The target is the ribonuclease P protein component from Alphaproteobacteria.

Target sequence: MERIVKRQDFLAAAKSSSFAARGVVVQMRDRKDEKPARAGFTVTKKLGGAVTRNRIKRRLREAARLTLPELAEPGRDYVLIGRAKGLERPFSSLQNDIRTALKRLHTTDR

Starting minibinder: DEKAEEFIRKAIDTLGDLADSGNEDAFQKMSSDVNAKLYKEKSPYIITFTKEKDGVIMKIEKRKKQ

The two are predicted to dock like this:
Amino acid sequence: MERIVKRQDFLAAAKSSSFAARGVVVQMRDRKDEKPARAGFTVTKKLGGAVTRNRIKRRLREAARLTLPELAEPGRDYVLIGRAKGLERPFSSLQNDIRTALKRLHTTDR
Amino acid sequence: DEKAEEFIRKAIDTLGDLADSGNEDAFQKMSSDVNAKLYKEKSPYIITFTKEKDGVIMKIEKRKKQ
Repeated sequence: MERIVKRQDFLAAAKSSSFAARGVVVQMRDRKDEKPARAGFTVTKKLGGAVTRNRIKRRLREAARLTLPELAEPGRDYVLIGRAKGLERPFSSLQNDIRTALKRLHTTDR
Repeated sequence: DEKAEEFIRKAIDTLGDLADSGNEDAFQKMSSDVNAKLYKEKSPYIITFTKEKDGVIMKIEKRKKQ
């Protein structure tokens, strides 16, 4: 799964549809192409210091690694945003949050 | 652009918290306040917030067509 790295791509996703699950917000942008899906990860500074933010981001990347390959659709960008409630959330619950978000975003986009 | 991104992200996160707590009155007020702000700023867009069983979905739509 490729990664989103450009700030403009994060901004574009922010203006797209999103779903707020308990531990994560997922923003989904349709690039309208057939290139591979991409994933991006962000955590706001309001969630804590650098150690805390890096821990949250690491958990999101790992949860996404176990969920997005099966669920992501070509031509889509997915930005995962850490929520404060995700810090204490069991890892399996975080995986399910991602699954729920993608299923809802894909159904609503359809 | 950066302000818009932060505003949207904060809005969906806050609405998620309100939905999780079952605070329906605050959820509806926050949804209305977001769109009132967009209207005041003459944005061509509205944001639809829909409370789901396990979260909140946000969609961006164009305000009236002509």

All structures and binding outcomes here are computed predictions, with no experiments behind them.

## Candidate 1: I60->V

Applied to the starting design, I60->V is predicted to be binding-neutral. On the binder's second strand, I60 rests against target K15, while the shorter valine meets target S16 instead. One contact seems to stand in for the other, and the starting sequence remains the working design.

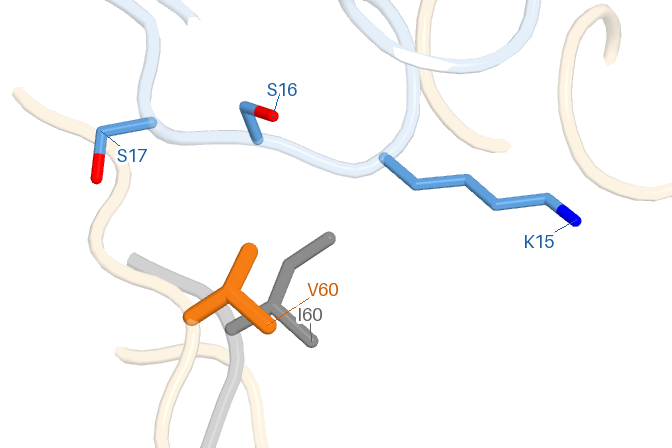
I60->V beside target K15, S16 and S17, with the old side chain gray, the new one orange and target residues blue. In every panel, a dashed line is a polar contact in that particular model; a bond that most other predictions lack is treated as absent in the text.

## Candidate 2: E5->W, D13->N, K59->T

The E5->W, D13->N, K59->T variant is modelled to engage the target about as strongly as the working design does. On the first helix, position 5 trades target L11 and A14 for K15. N13 keeps the backbone hydrogen bond to target R83 and replaces the salt bridge with a hydrogen bond, while T59 still touches target T108. Binder D1, E2 and I12 lose contact with target K15, R7 and V25, respectively. Nothing is carried forward.

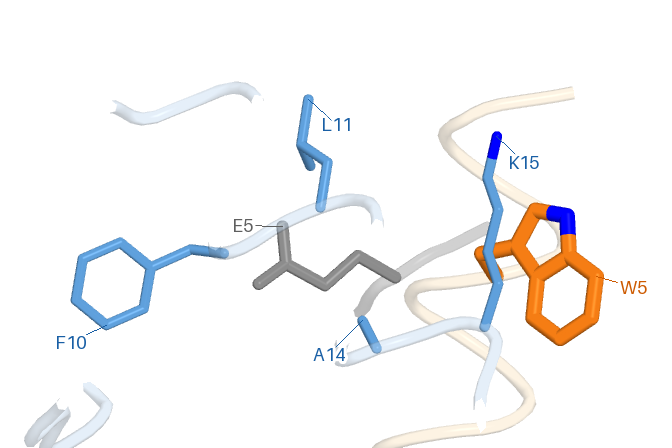
E5->W with target F10, L11, A14 and K15.

## Candidate 3: I12->V, E52->F

With I12->V and E52->F, predicted binding holds steady. The smaller V12 on the first helix keeps target V25 but loses A20. On the first strand, F52 lies against target R104 where glutamate formed a salt bridge, and binder D1 loses its pairing with target K15. Neither mutation is kept.

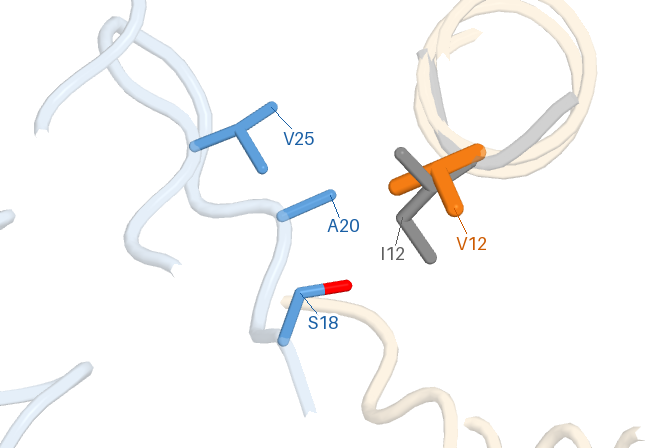
I12->V with target S18, A20 and V25.

## Candidate 4: M58->Y, K59->N, I60->Q

Carrying M58->Y, K59->N and I60->Q, the modelled complex appears far less stable than the working design's. Originally, M58 pairs backbone to backbone with target S18, K59 touches target T108, and I60 meets target K15. The variant cannot be placed reliably and is dropped. Disturbed strand pairing is plausible, but no single mutation can be blamed.

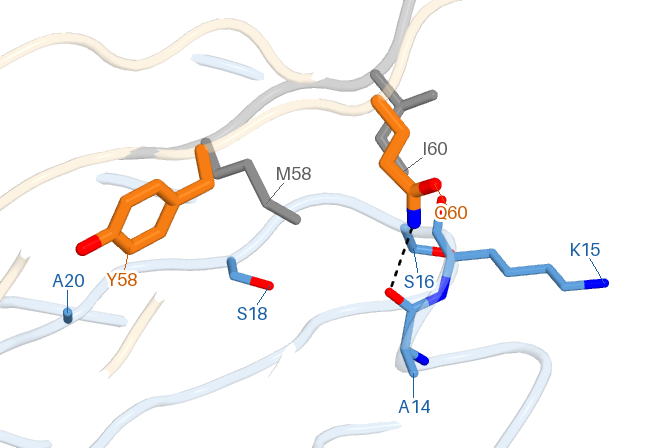
M58->Y and I60->Q with target A14, K15, S16, S18 and A20.

## Candidate 5: E5->F

Relative to the working design, E5->F is expected to bind about the same. Glutamate lies against target L11 and A14, whereas phenylalanine keeps only A14. An aromatic ring seems to add nothing against this target helix, and it is not adopted.

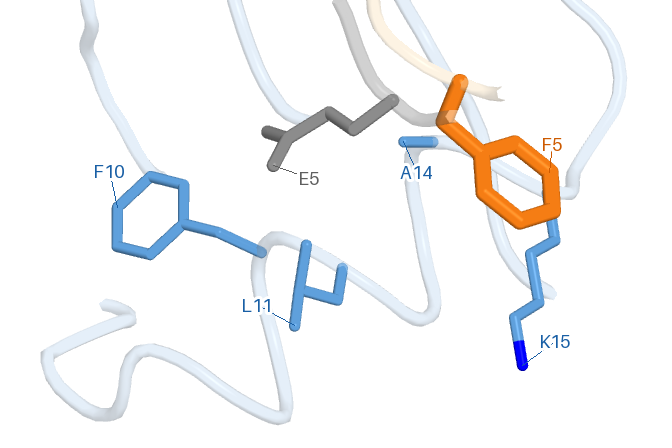
E5->F with target F10, L11, A14 and K15.

## Candidate 6: G55->S

Applied to the working design, G55->S strongly disfavors predicted binding. G55, on the second strand, only grazes target F19 and A20, but its neighbour V56 pairs with the A20 backbone. The serine variant has no dependable binding mode, so glycine stays. There may be no room for a side chain, or the backbone may need glycine's flexibility.

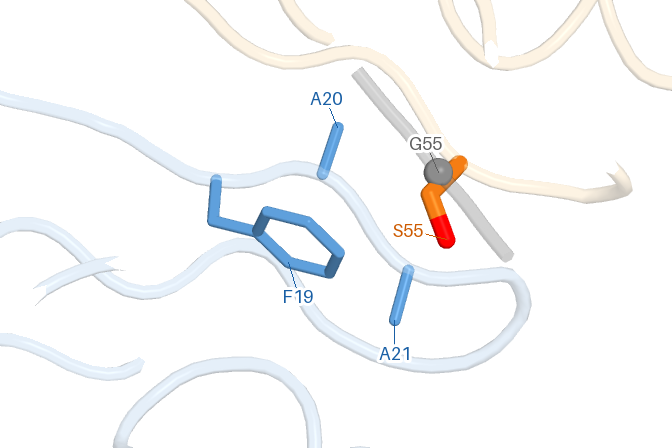
G55->S with target F19, A20 and A21.

## Candidate 7: R9->F

With R9->F, predicted binding improves. Arginine on the first helix leans on target I81, while phenylalanine also reaches target V25 and T44. This largely nonpolar patch probably suits a hydrophobic ring better than a charged side chain. The gain comes despite losing the salt bridge from binder D1 to target K15, and F9 joins the working design.

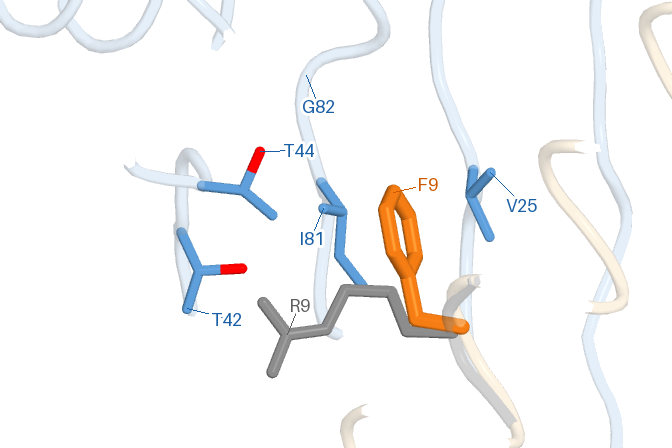
R9->F with target V25, T42, T44, I81 and G82.

## Candidate 8: E2->D, E52->F, I57->A

Carrying E2->D, E52->F and I57->A, the computed complex appears more stable than the working design's. D2 forms a salt bridge with target R7, which E2 only brushed. F52 keeps target F19 and exchanges a salt bridge with R104 for packing against it. A57 also keeps F19 but gives up target L105 and T108, and binder K59 leaves T108 too. The credit cannot be divided, and all three mutations are carried forward.

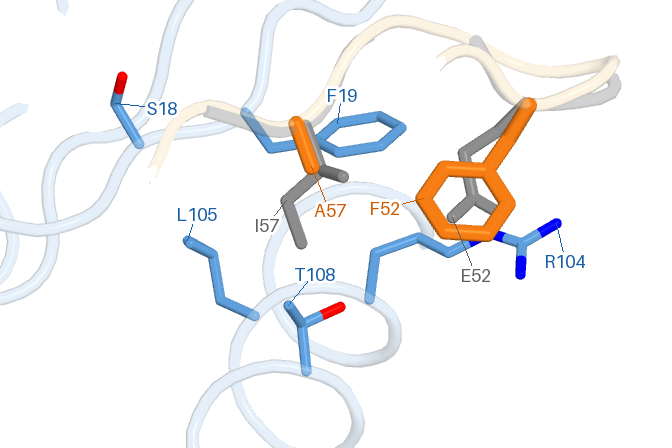
I57->A and E52->F with target F19, R104, L105 and T108.

## Candidate 9: K51->A, K64->P

Relative to the working design, K51->A with K64->P is predicted to bind worse. Neither position, in the first strand and a loop respectively, holds a lasting target contact before or after. Binder M58 gains packing with target S18 and I60 gains a backbone hydrogen bond to target S16, while E5 loses its salt bridge to target R7. These mixed shifts do not explain the decline, and both lysines stay.

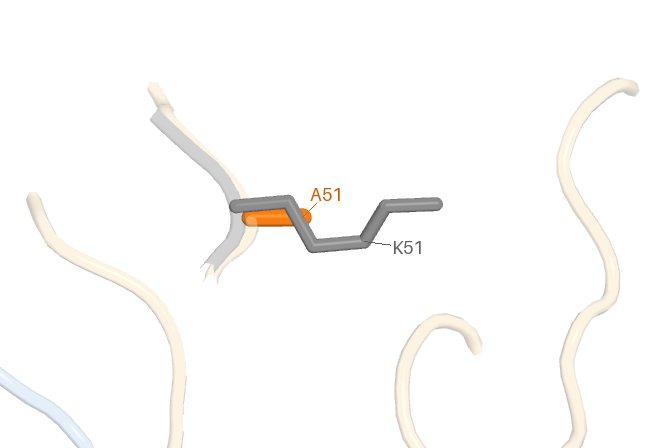
K51->A, with no target residue close enough to draw.

## Candidate 10: D13->S

Applied to the working design, D13->S is predicted to disfavor binding. Serine preserves the backbone hydrogen bond to target R83 but loses the salt bridge. Binder I12 also parts from target S18 and F19, and E5 from target R7. Since asparagine is tolerated in candidate 2, serine's shorter reach may matter as well as its missing charge. D13 is retained.

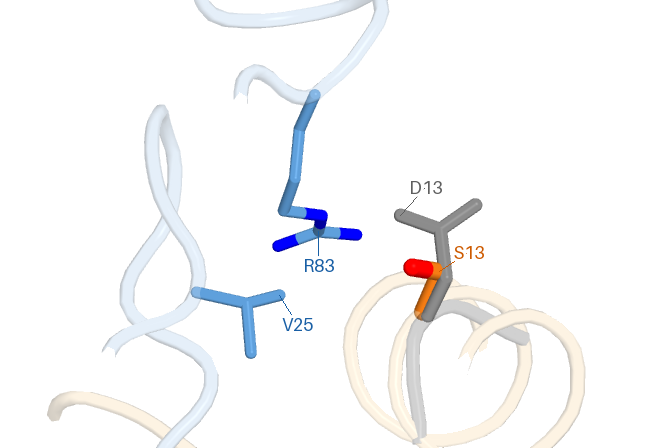
D13->S with target V25 and R83.

## Candidate 11: V34->T

The V34->T variant is modelled to engage the target less strongly than the working design does. This second-helix position has no persistent target contact in either form, and new packing between binder M58 and target S18 does not account for the loss. A polar hydroxyl may unsettle the binder's own fold. Valine stays.

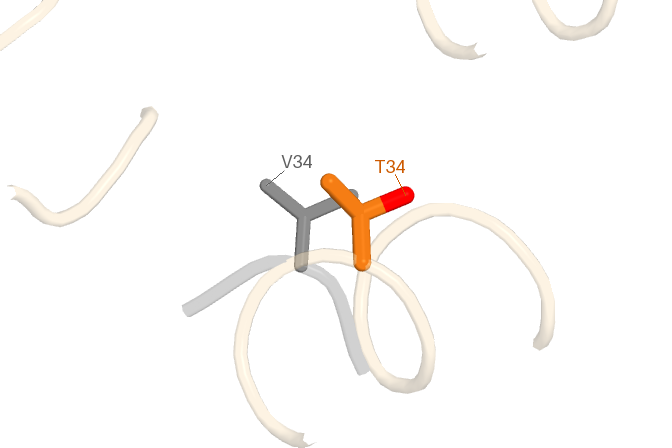
V34->T, with no target residue near enough to show.

## Candidate 12: D13->S, M58->Q

With D13->S and M58->Q, predicted binding weakens sharply. D13 normally holds target R83 and M58 pairs with target S18, but this variant has no trustworthy placement and is discarded. The drop exceeds that of D13->S alone, suggesting that glutamine at 58 adds harm.

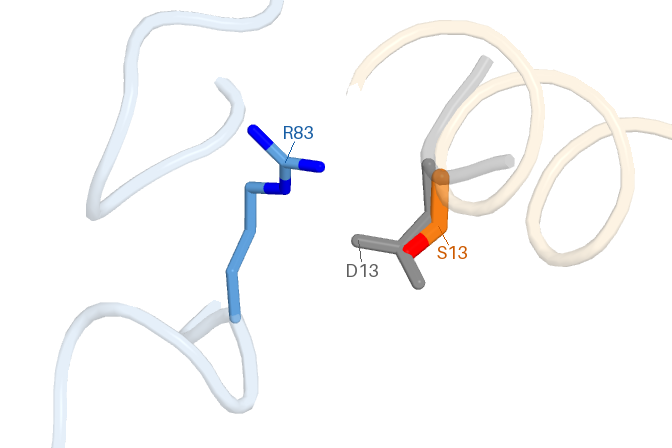
D13->S near target R83, with the variant laid onto the earlier design's pose.

## Candidate 13: G55->Y

Carrying G55->Y, the predicted complex appears far less stable than the working design's. Glycine sits lightly beside target F19 and A20, while the tyrosine variant's position is too uncertain to assign contacts. Small and large side chains both fare badly, which points to a need for glycine itself. The working design is unchanged.

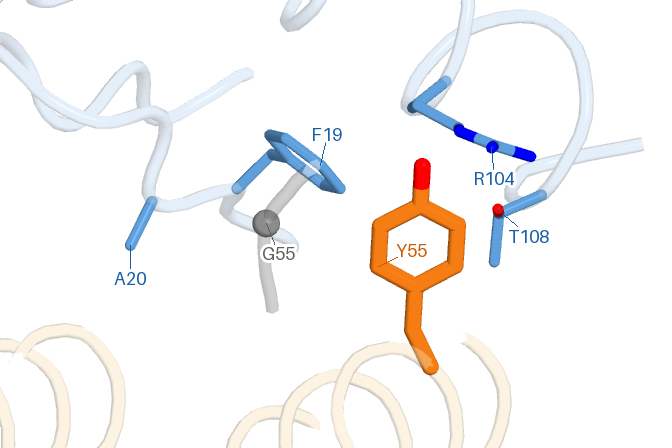
G55->Y laid onto the earlier design's pose, with target F19, A20, R104 and T108.

## Candidate 14: M58->E

Relative to the working design, M58->E is expected to bind far worse. Methionine's backbone pairs with target S18, whereas the variant finds no convincing fit and is set aside. Glutamate could make the same backbone bond, so the side chain seems to matter. Tyrosine, glutamine and glutamate all introduce polar groups, and nonpolar methionine may help seat the strand.

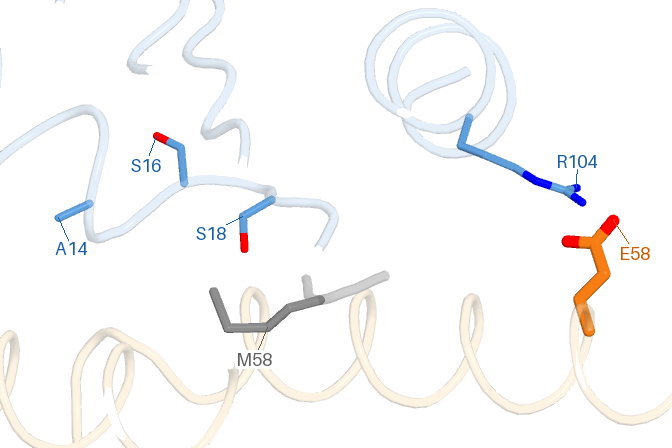
M58->E laid onto the earlier design's pose, with target A14, S16, S18 and R104.

## Candidate 15: D1->L, D20->T, K59->E

Applied to the working design, D1->L, D20->T and K59->E disfavor predicted binding. Position 1 only skims the target either way. T20 gives up the salt bridge to target K85 and just grazes R22, while binder E5 loses target R7. E59 gains a hydrogen bond to target S17 and packing with T108. The lost charge pairing may outweigh these gains, but no mutation is isolated, and none is kept.

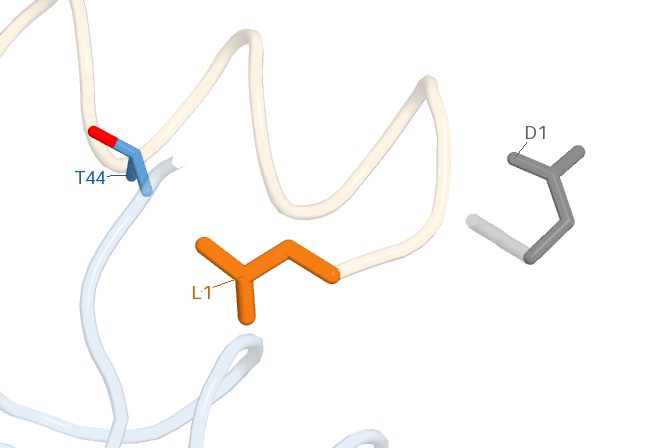
D1->L with target T44, the old binder laid onto the new pose.

## Candidate 16: E5->A, K62->P

The E5->A, K62->P variant is predicted to engage the target more strongly than the working design does. A5 loses the salt bridge to target R7 and only brushes L11 and A14, where glutamate packed. Position 62, on the second strand, has no lasting target contact as either residue. The contacts do not explain the gain, though they suggest E5's salt bridge is dispensable. Both mutations are kept.

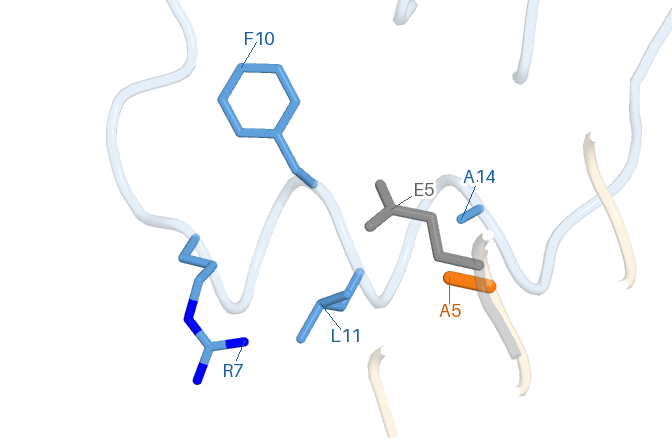
E5->A with target R7, F10, L11 and A14.

## Final design

Candidate 16 is the best overall and is predicted to bind far better than the start, with a confidently modelled interface. It carries E2->D, E5->A, R9->F, E52->F, I57->A and K62->P.

Final sequence: DDKAAEFIFKAIDTLGDLADSGNEDAFQKMSSDVNAKLYKEKSPYIITFTKFKDGVAMKIEPRKKQ

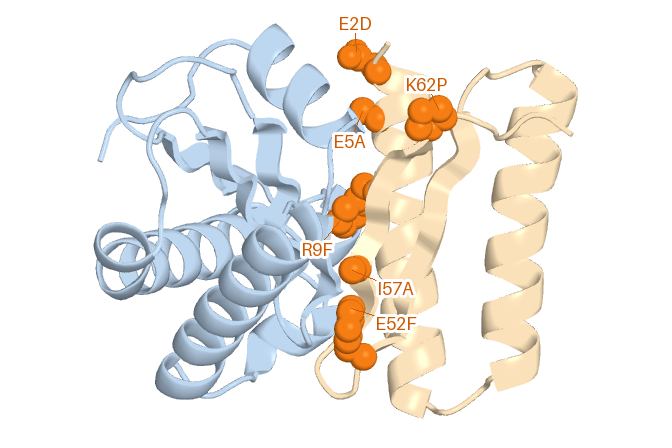
The final complex, with the target pale blue, the binder pale orange and side chains that differ from the start as orange spheres.

## What the target wants

The predictions favor a binder strand whose V56 and M58 backbones pair with target A20 and S18, with glycine at 55 and methionine at 58. On the first helix, they favor a hydrophobic ring at 9 against target V25, T44 and I81, the only gain traced to a single mutation. Aliphatic I12 covers target S18 to A20, while F52 and A57 meet target F19.

Around this core, acidic side chains suit the basic target: binder D2 pairs with R7, D13 and D17 with R83, D20 with R22, and D54 with R104. Position 13 appears to need a side chain that can bond to R83.

The predictions argue against side chains at 55, polar replacements at 58 and serine at 13, and they show no benefit from aromatic bulk at 5. Mutations away from the interface also call for care, since V34->T alone weakens predicted binding.